# Replacements in a minibinder against a sensor of ECF-type sigma factor

The target is a sensor of ECF-type sigma factor from Bacteroidota: MRKLILLVGMVMFATATFAQSDTDYLEYSRSVLKAEKKAMVSEALMLNDSLGKIFWPLYNEFNEKLYAIESKNYEVILDYAANYEKMTDEKAEELWKAYHAAELERLKLMGTYFNKFKKALSAGTAVKYMQIENKIDVMIDASVALEIPLVEVKK

The starting binder is: MSLRKRVIVKLVKPHLVFALLLFIYVAESQLGRVDGLDLGEEDKEERKRELRYALRVFREAKAKLEASNDLKEMAEIMKPVEKVLQ

Folding the sequences together gives this model.
Amino acid sequence: MRKLILLVGMVMFATATFAQSDTDYLEYSRSVLKAEKKAMVSEALMLNDSLGKIFWPLYNEFNEKLYAIESKNYEVILDYAANYEKMTDEKAEELWKAYHAAELERLKLMGTYFNKFKKALSAGTAVKYMQIENKIDVMIDASVALEIPLVEVKK
Amino acid sequence: MSLRKRVIVKLVKPHLVFALLLFIYVAESQLGRVDGLDLGEEDKEERKRELRYALRVFREAKAKLEASNDLKEMAEIMKPVEKVLQ
Repeated sequence: MRKLILLVGMVMFATATFAQSDTDYLEYSRSVLKAEKKAMVSEALMLNDSLGKIFWPLYNEFNEKLYAIESKNYEVILDYAANYEKMTDEKAEELWKAYHAAELERLKLMGTYFNKFKKALSAGTAVKYMQIENKIDVMIDASVALEIPLVEVKK
Repeated sequence: MSLRKRVIVKLVKPHLVFALLLFIYVAESQLGRVDGLDLGEEDKEERKRELRYALRVFREAKAKLEASNDLKEMAEIMKPVEKVLQ
């Protein structure tokens, strides 16, 4: 909305009108949150122009990589759900290993970029940003975890 | 409804609900700062009206999303939000 200050929705209106499938709508919802997270981080950190010129390129790099890792995790979760009724030992192991690898990759990414944010800004500001990321992750993870049943292997 | 579809709903819902929480946070912050802007009084009042309208739309959509478990319904709920953000 051009009349509202600091509200960001560019990606939202590009995808919302033409969502044709459930996974297209999932991608829309991810884009909405990604765009608004950027606006909220801007409001919460209130960086001056000098610090912003350093922070925002790092933020964009981090978030592009994070989005890709999250995509891997969501593919694993959806594949689990799609195969649940016909789950085998082999498929269950495959899915767990993929989940575990993606989670390790995410934690390594978080550690790498915490150090970069700390150097660019300060330890306190870097922690505040990481806390914002953690709050979002926990809320989404909890919602999905409540729906995911324990595995039952078909013999 | 298939487990896969239920999982998609449980992924979509927190993404949209949390995005609206963030829209509300930003709009409230901006509303609280309008009087400190270098603007005339009529421009300040128009800015406040726009932000208050956006907040009503966001809050109403958030409440409806929280009660919904249907993706098509969620898409309809989001239309007024998308309009405000155009």

All structures and binding outcomes here are computed predictions, and none has been measured experimentally.

## F18->V, A19->I and L22->R

Problem: How do F18->V, A19->I and L22->R, in the binder's first helix, affect the starting design?

Solution: They are predicted to be tolerated without gain, so the start remains the running best. V18 loses the target's I136, while I19 adds its E36. R22 forms salt bridges with target E36 and E43, but binder K5 loses one with target D22. Gains and losses may cancel.

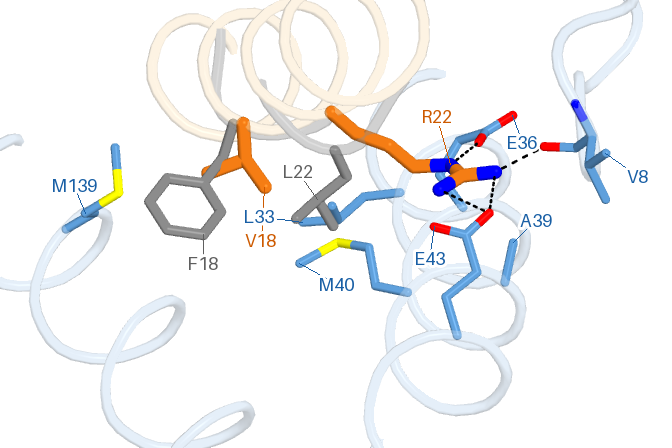
L22->R and F18->V near target L33, E36, E43 and M139, with old side chains gray, new ones orange and target residues blue. Throughout, dashed lines are the polar contacts of just the one model drawn; the text follows the consensus of the predictions, so the two can differ.

## F23->K

Problem: What happens when F23->K puts a positive charge on the first helix?

Solution: This replacement is predicted to be advantageous and is carried forward. Phenylalanine rests against the target's acidic E36; lysine keeps that contact and adds a salt bridge. A flexible chain probably suits this spot better than an aromatic ring, though the charge need not be the reason.

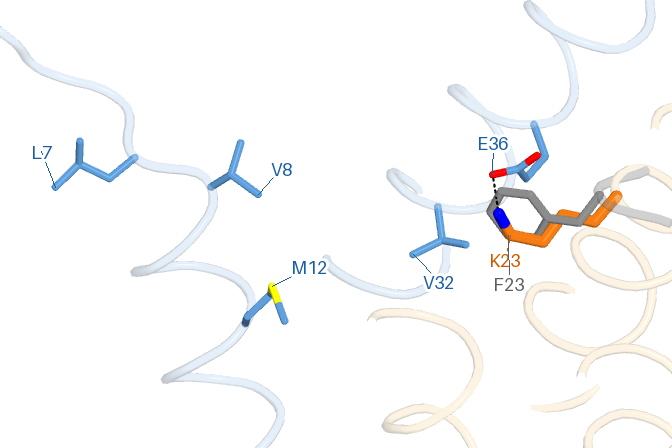
F23->K beside target V32 and E36.

## R6->H, V12->A and L22->F

Problem: How does a variant with R6->H, V12->A and L22->F fare?

Solution: It is predicted to be tolerated, leaving the running best unchanged. H6 hydrogen-bonds to target E147, and F22 extends to the target's nonpolar L33, I132 and I136. The smaller A12 no longer reaches target Y25, which may offset those additions.

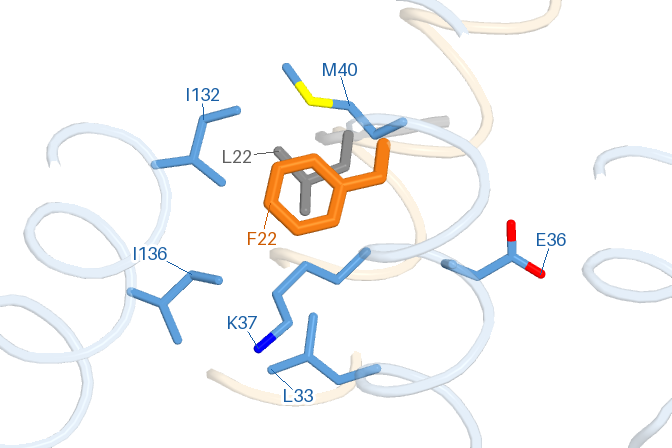
L22->F among target L33, K37, M40, I132 and I136.

## A19->M, K23->R and Y25->Q

Problem: What follows from combining A19->M, K23->R and Y25->Q?

Solution: The combination is predicted to be severely damaging and is dropped. M19 and R23 keep their predecessors' partners, but Q25 loses the tyrosine's packing against target M40 and E43. Removing that broad ring is a plausible cause, although no variant tests it alone.

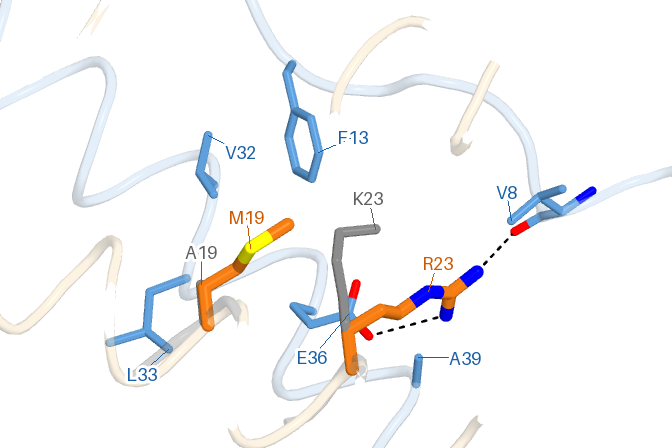
A19->M and K23->R with target V32, L33 and E36.

## L11->V, F18->I and K23->R

Problem: Where do L11->V, F18->I and K23->R leave the design?

Solution: Together they are predicted to be advantageous, and all three enter the running best. V11 still meets target L26, Y74 and V144, and R23 preserves the salt bridge to target E36. Where F18 touches only target M139 in the previous best, I18 also reaches L33 and I140. Its branched chain may fit this nonpolar patch better, but the credit belongs to the set.

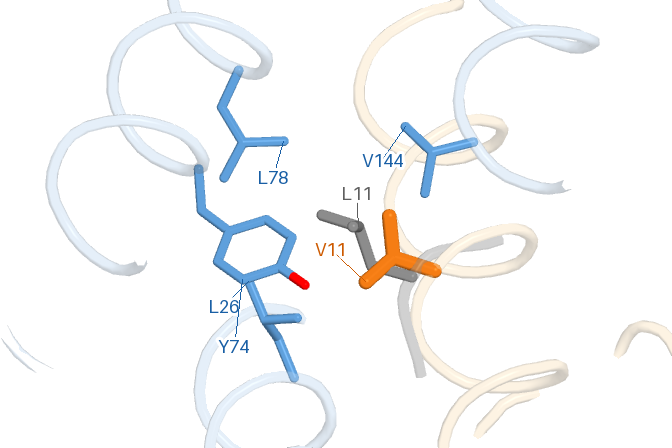
L11->V surrounded by target L26, Y74, L78 and V144.

## R23->L

Problem: What is the effect of removing a charge with R23->L?

Solution: Leucine is predicted to be tolerated, though the running best keeps arginine. L23 still lies against target E36 without forming a salt bridge, suggesting that the charge pair is dispensable here.

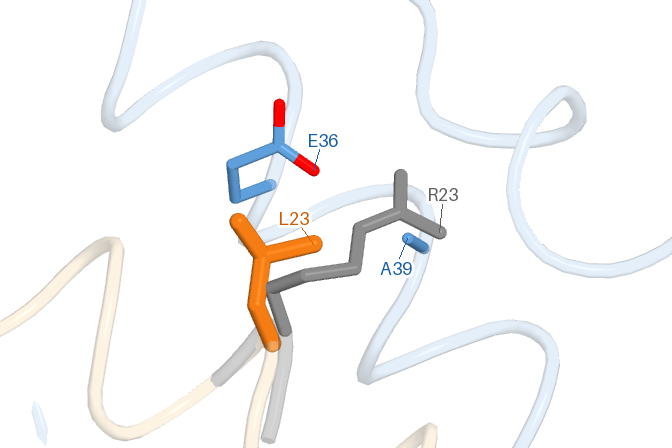
R23->L next to target E36 and A39.

## R4->F, V12->H and A19->H

Problem: How does the first helix respond to R4->F, V12->H and A19->H?

Solution: This variant is predicted to be damaging and is set aside. F4 settles against target L78, and H19 keeps alanine's partners. H12 hydrogen-bonds to target S29 and the backbone of target Y25 but leaves L26. Burying polar rings where small nonpolar groups sat may cost more than the bonds return.

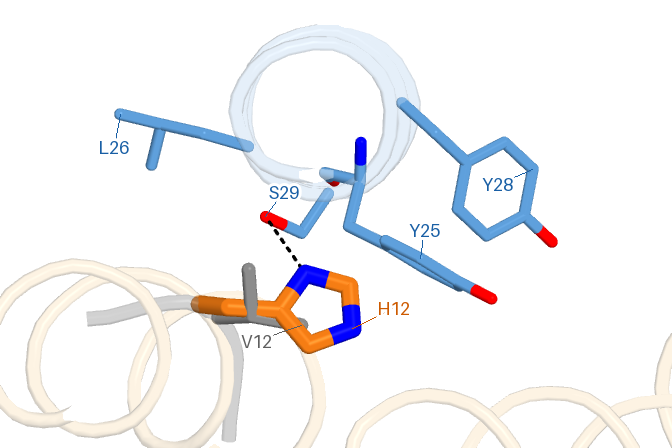
V12->H with target Y25, L26, Y28 and S29.

## V12->L, E82->Y and L85->Y

Problem: What comes of V12->L in the first helix, with E82->Y and L85->Y in the third?

Solution: These replacements are predicted to be damaging, and none is kept. L12 loses target L26, while Y82 retains the hydrogen bond to target Y28. Neither new tyrosine maintains contact with target F13. Poorer packing at 12 or 85 could be responsible.

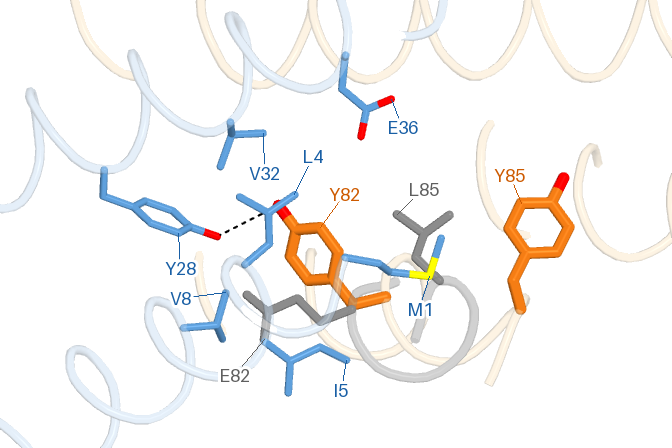
E82->Y and L85->Y near target V8, Y28 and V32.

## V26->Y

Problem: How does V26->Y, late in the first helix, compare with the running best?

Solution: Tyrosine is predicted to be damaging, so valine stays. V26 contacts target A39 and E43, whereas Y26 meets only E43, and nearby binder L22 loses target K37. The ring is probably too bulky for the helix to sit closely here.

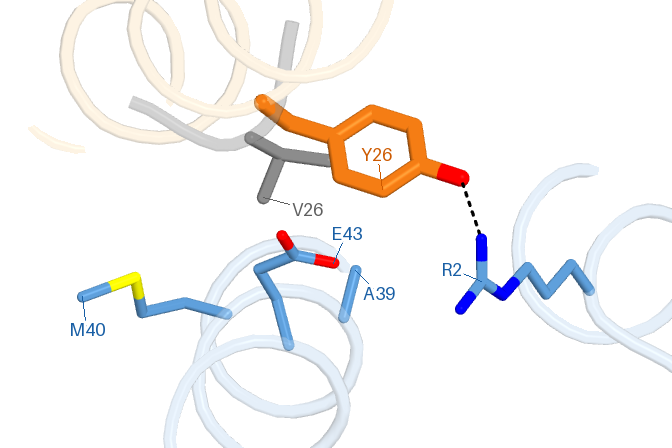
V26->Y beside target A39, M40 and E43.

## V7->F, R23->W and S29->Y

Problem: What do the aromatic replacements V7->F, R23->W and S29->Y do?

Solution: They are predicted to be strongly damaging and are discarded. F7 adds target Y80, A81 and P149, and W23 trades the salt bridge with target E36 for hydrogen bonding. Y29 loses serine's hydrogen bond to target E43. The binder also shifts position, suggesting that the combined bulk does not fit the original arrangement.

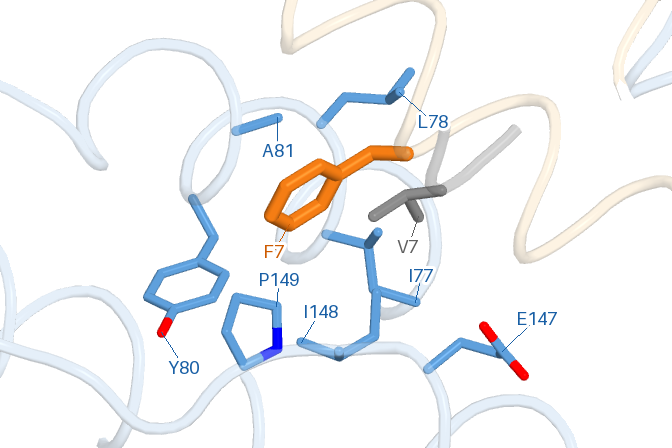
V7->F among target Y80, A81, I148 and P149.

## E82->W

Problem: What does E82->W on the third helix mean for binding?

Solution: The replacement is predicted to be tolerated, with no gain to carry forward. Tryptophan hydrogen-bonds to target Y28, as glutamate does, and exchanges target F13 for M12 and V32. This position appears to have room for a large ring.

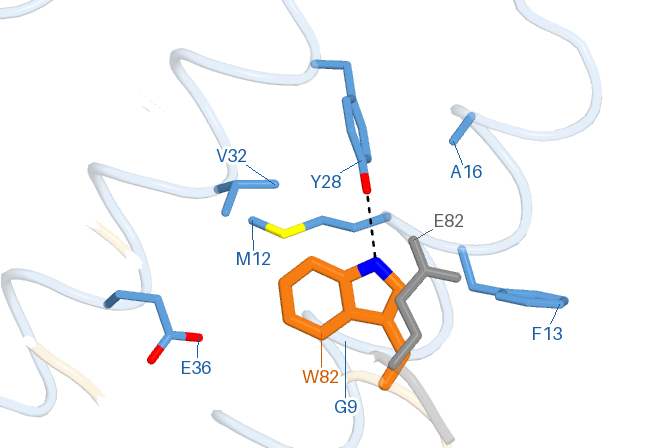
E82->W with target M12, F13, Y28 and V32.

## R23->K, V26->L and E82->D

Problem: How do the chemically conservative R23->K, V26->L and E82->D turn out?

Solution: The set is predicted to be damaging, and the running best stands. K23 keeps the salt bridge to target E36, but the shorter D82 only grazes target Y28. L26 gains target M40, while binder L22 loses target K37 and I136. Crowding at 26 may contribute, as suspected with tyrosine.

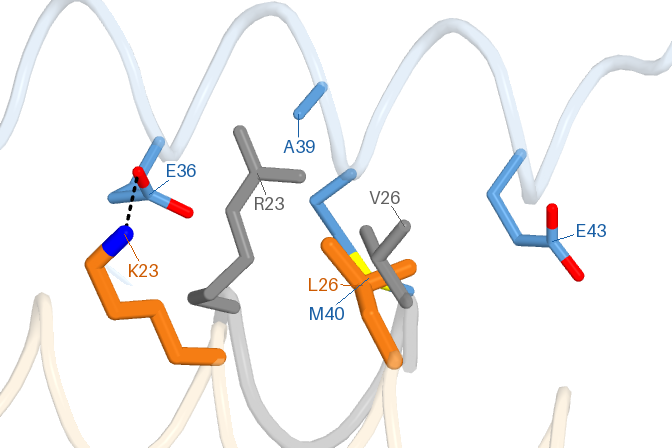
V26->L and R23->K near target E36, A39, M40 and E43.

## A19->L, Q30->N and E82->R

Problem: What is the result of A19->L, Q30->N and E82->R?

Solution: This variant is predicted to be damaging and is not adopted. L19 leaves target V32 for K37 and I136, N30 hydrogen-bonds to the backbone of target E43, and R82 loses the bond to target Y28. The binder moves on the target, perhaps because leucine needs more room than alanine in the middle of the interface.

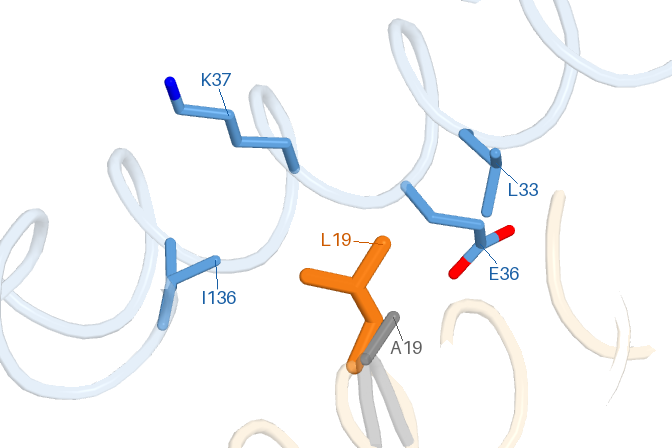
A19->L with target L33, E36, K37 and I136, the old binder overlaid on the new pose.

## H15->Q

Problem: How much does H15->Q, midway along the first helix, matter?

Solution: Glutamine is predicted to be tolerated, though histidine stays in the running best. H15 hydrogen-bonds to target Y74 and touches target I140. Q15 gives up both but stays against target S29, R30 and L33, hydrogen-bonding to S29. One polar interaction can apparently stand in for another.

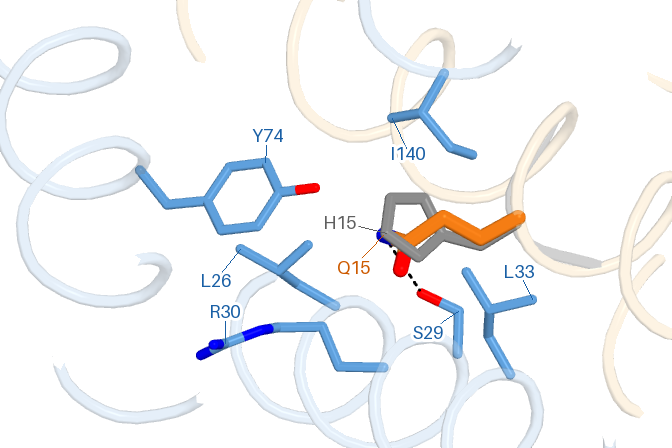
H15->Q among target S29, R30, L33, Y74 and I140.

## P14->F, H15->T and V26->F

Problem: How does the binder fare with P14->F, H15->T and V26->F?

Solution: The three are predicted to be damaging together and are left behind. F14 reaches only target S143, as proline does. The short T15 loses target R30, Y74 and I140, and F26 loses target A39. An underfilled site at 15 and excess bulk at 26 are both plausible causes.

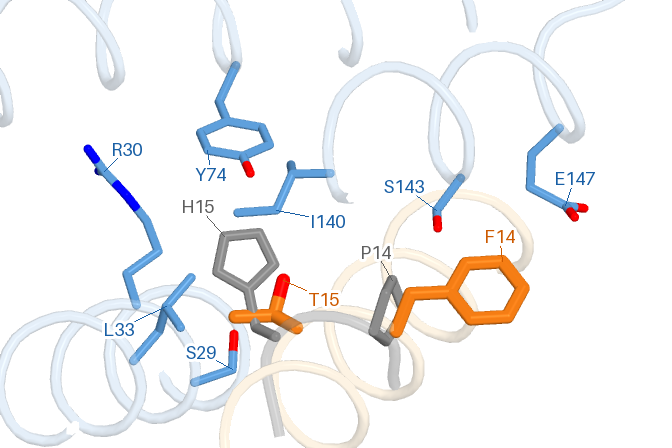
H15->T and P14->F with target S29, L33, Y74 and S143.

## H15->L, V26->K and L85->Y

Problem: What happens with H15->L, V26->K and L85->Y?

Solution: This combination is predicted to be damaging, so nothing carries forward. L15 touches target S29 and I140, but its side chain cannot hydrogen-bond. K26 forms no salt bridge despite lying against target E43, and Y85 has no lasting target contact. Any of these could contribute.

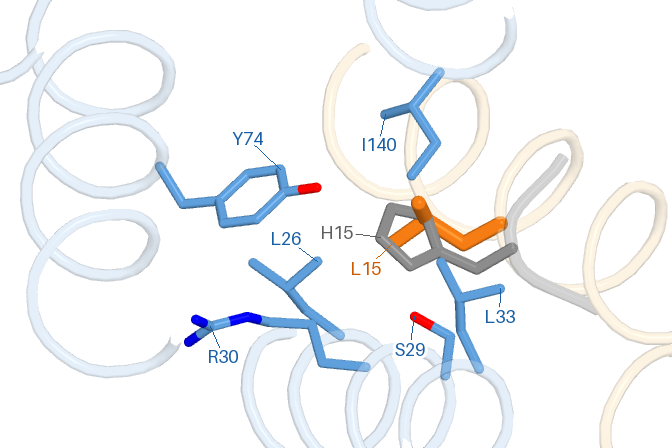
H15->L beside target S29, R30, Y74 and I140.

## E82->M

Problem: What does E82->M, swapping an acid for a nonpolar chain, do?

Solution: Methionine is predicted to be tolerated and does not displace the running best. It loses the hydrogen bond to target Y28, keeps target F13 and adds V32. Nonpolar packing seems able to substitute for that bond.

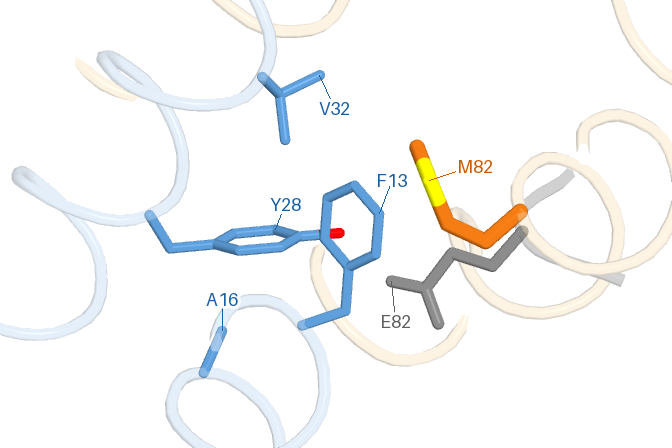
E82->M near target F13, Y28 and V32.

## R4->L, V11->I and L22->V

Problem: How do R4->L, V11->I and L22->V compare with the running best?

Solution: They are predicted to be damaging and are not retained. L4 gains firmer contact with target L78 and A81, but I11 loses target V144, and the shorter V22 loses target K37 and I136. Thinner packing along the helix may outweigh the addition near its tip.

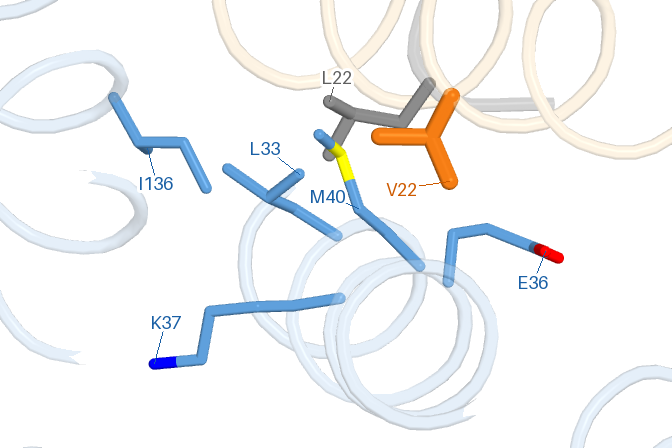
L22->V with target E36, K37, M40 and I136.

## The resulting design

The best design overall carries L11->V, F18->I and F23->R, the last by way of lysine. Together they are predicted to be highly advantageous over the start, and the interface is modelled with confidence.

Its sequence is: MSLRKRVIVKVVKPHLVIALLLRIYVAESQLGRVDGLDLGEEDKEERKRELRYALRVFREAKAKLEASNDLKEMAEIMKPVEKVLQ

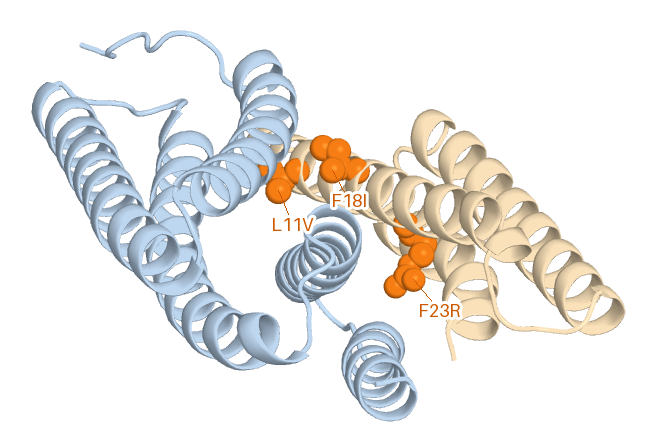
The whole final complex, with the target pale blue, the binder pale orange and side chains that differ from the start as orange spheres.

## What this target wants from a binder

The predictions favor a first helix with a closely fitting, mostly nonpolar face. Binder V11 meets target L26, Y74 and V144, while I18 meets target L33, M139 and I140. Position 22 seems to need at least leucine's reach, and position 15 suits a hydrogen-bonding histidine or glutamine.

Near the target's acidic E36, lysine at binder position 23 is favored over phenylalanine, and arginine and leucine serve about equally well. Binder Y25 covers target M40 and E43, and binder S29 and R33 make polar bonds to that glutamate. On the third helix, position 82 accepts glutamate, tryptophan or methionine.

The predictions favor keeping binder V12, A19 and V26 compact. Tyrosine at 26 is the clearest thing to avoid. Combined replacements also caution against losing the ring at 25, shortening 22, putting threonine or leucine at 15, and placing tyrosine at 29 or 85.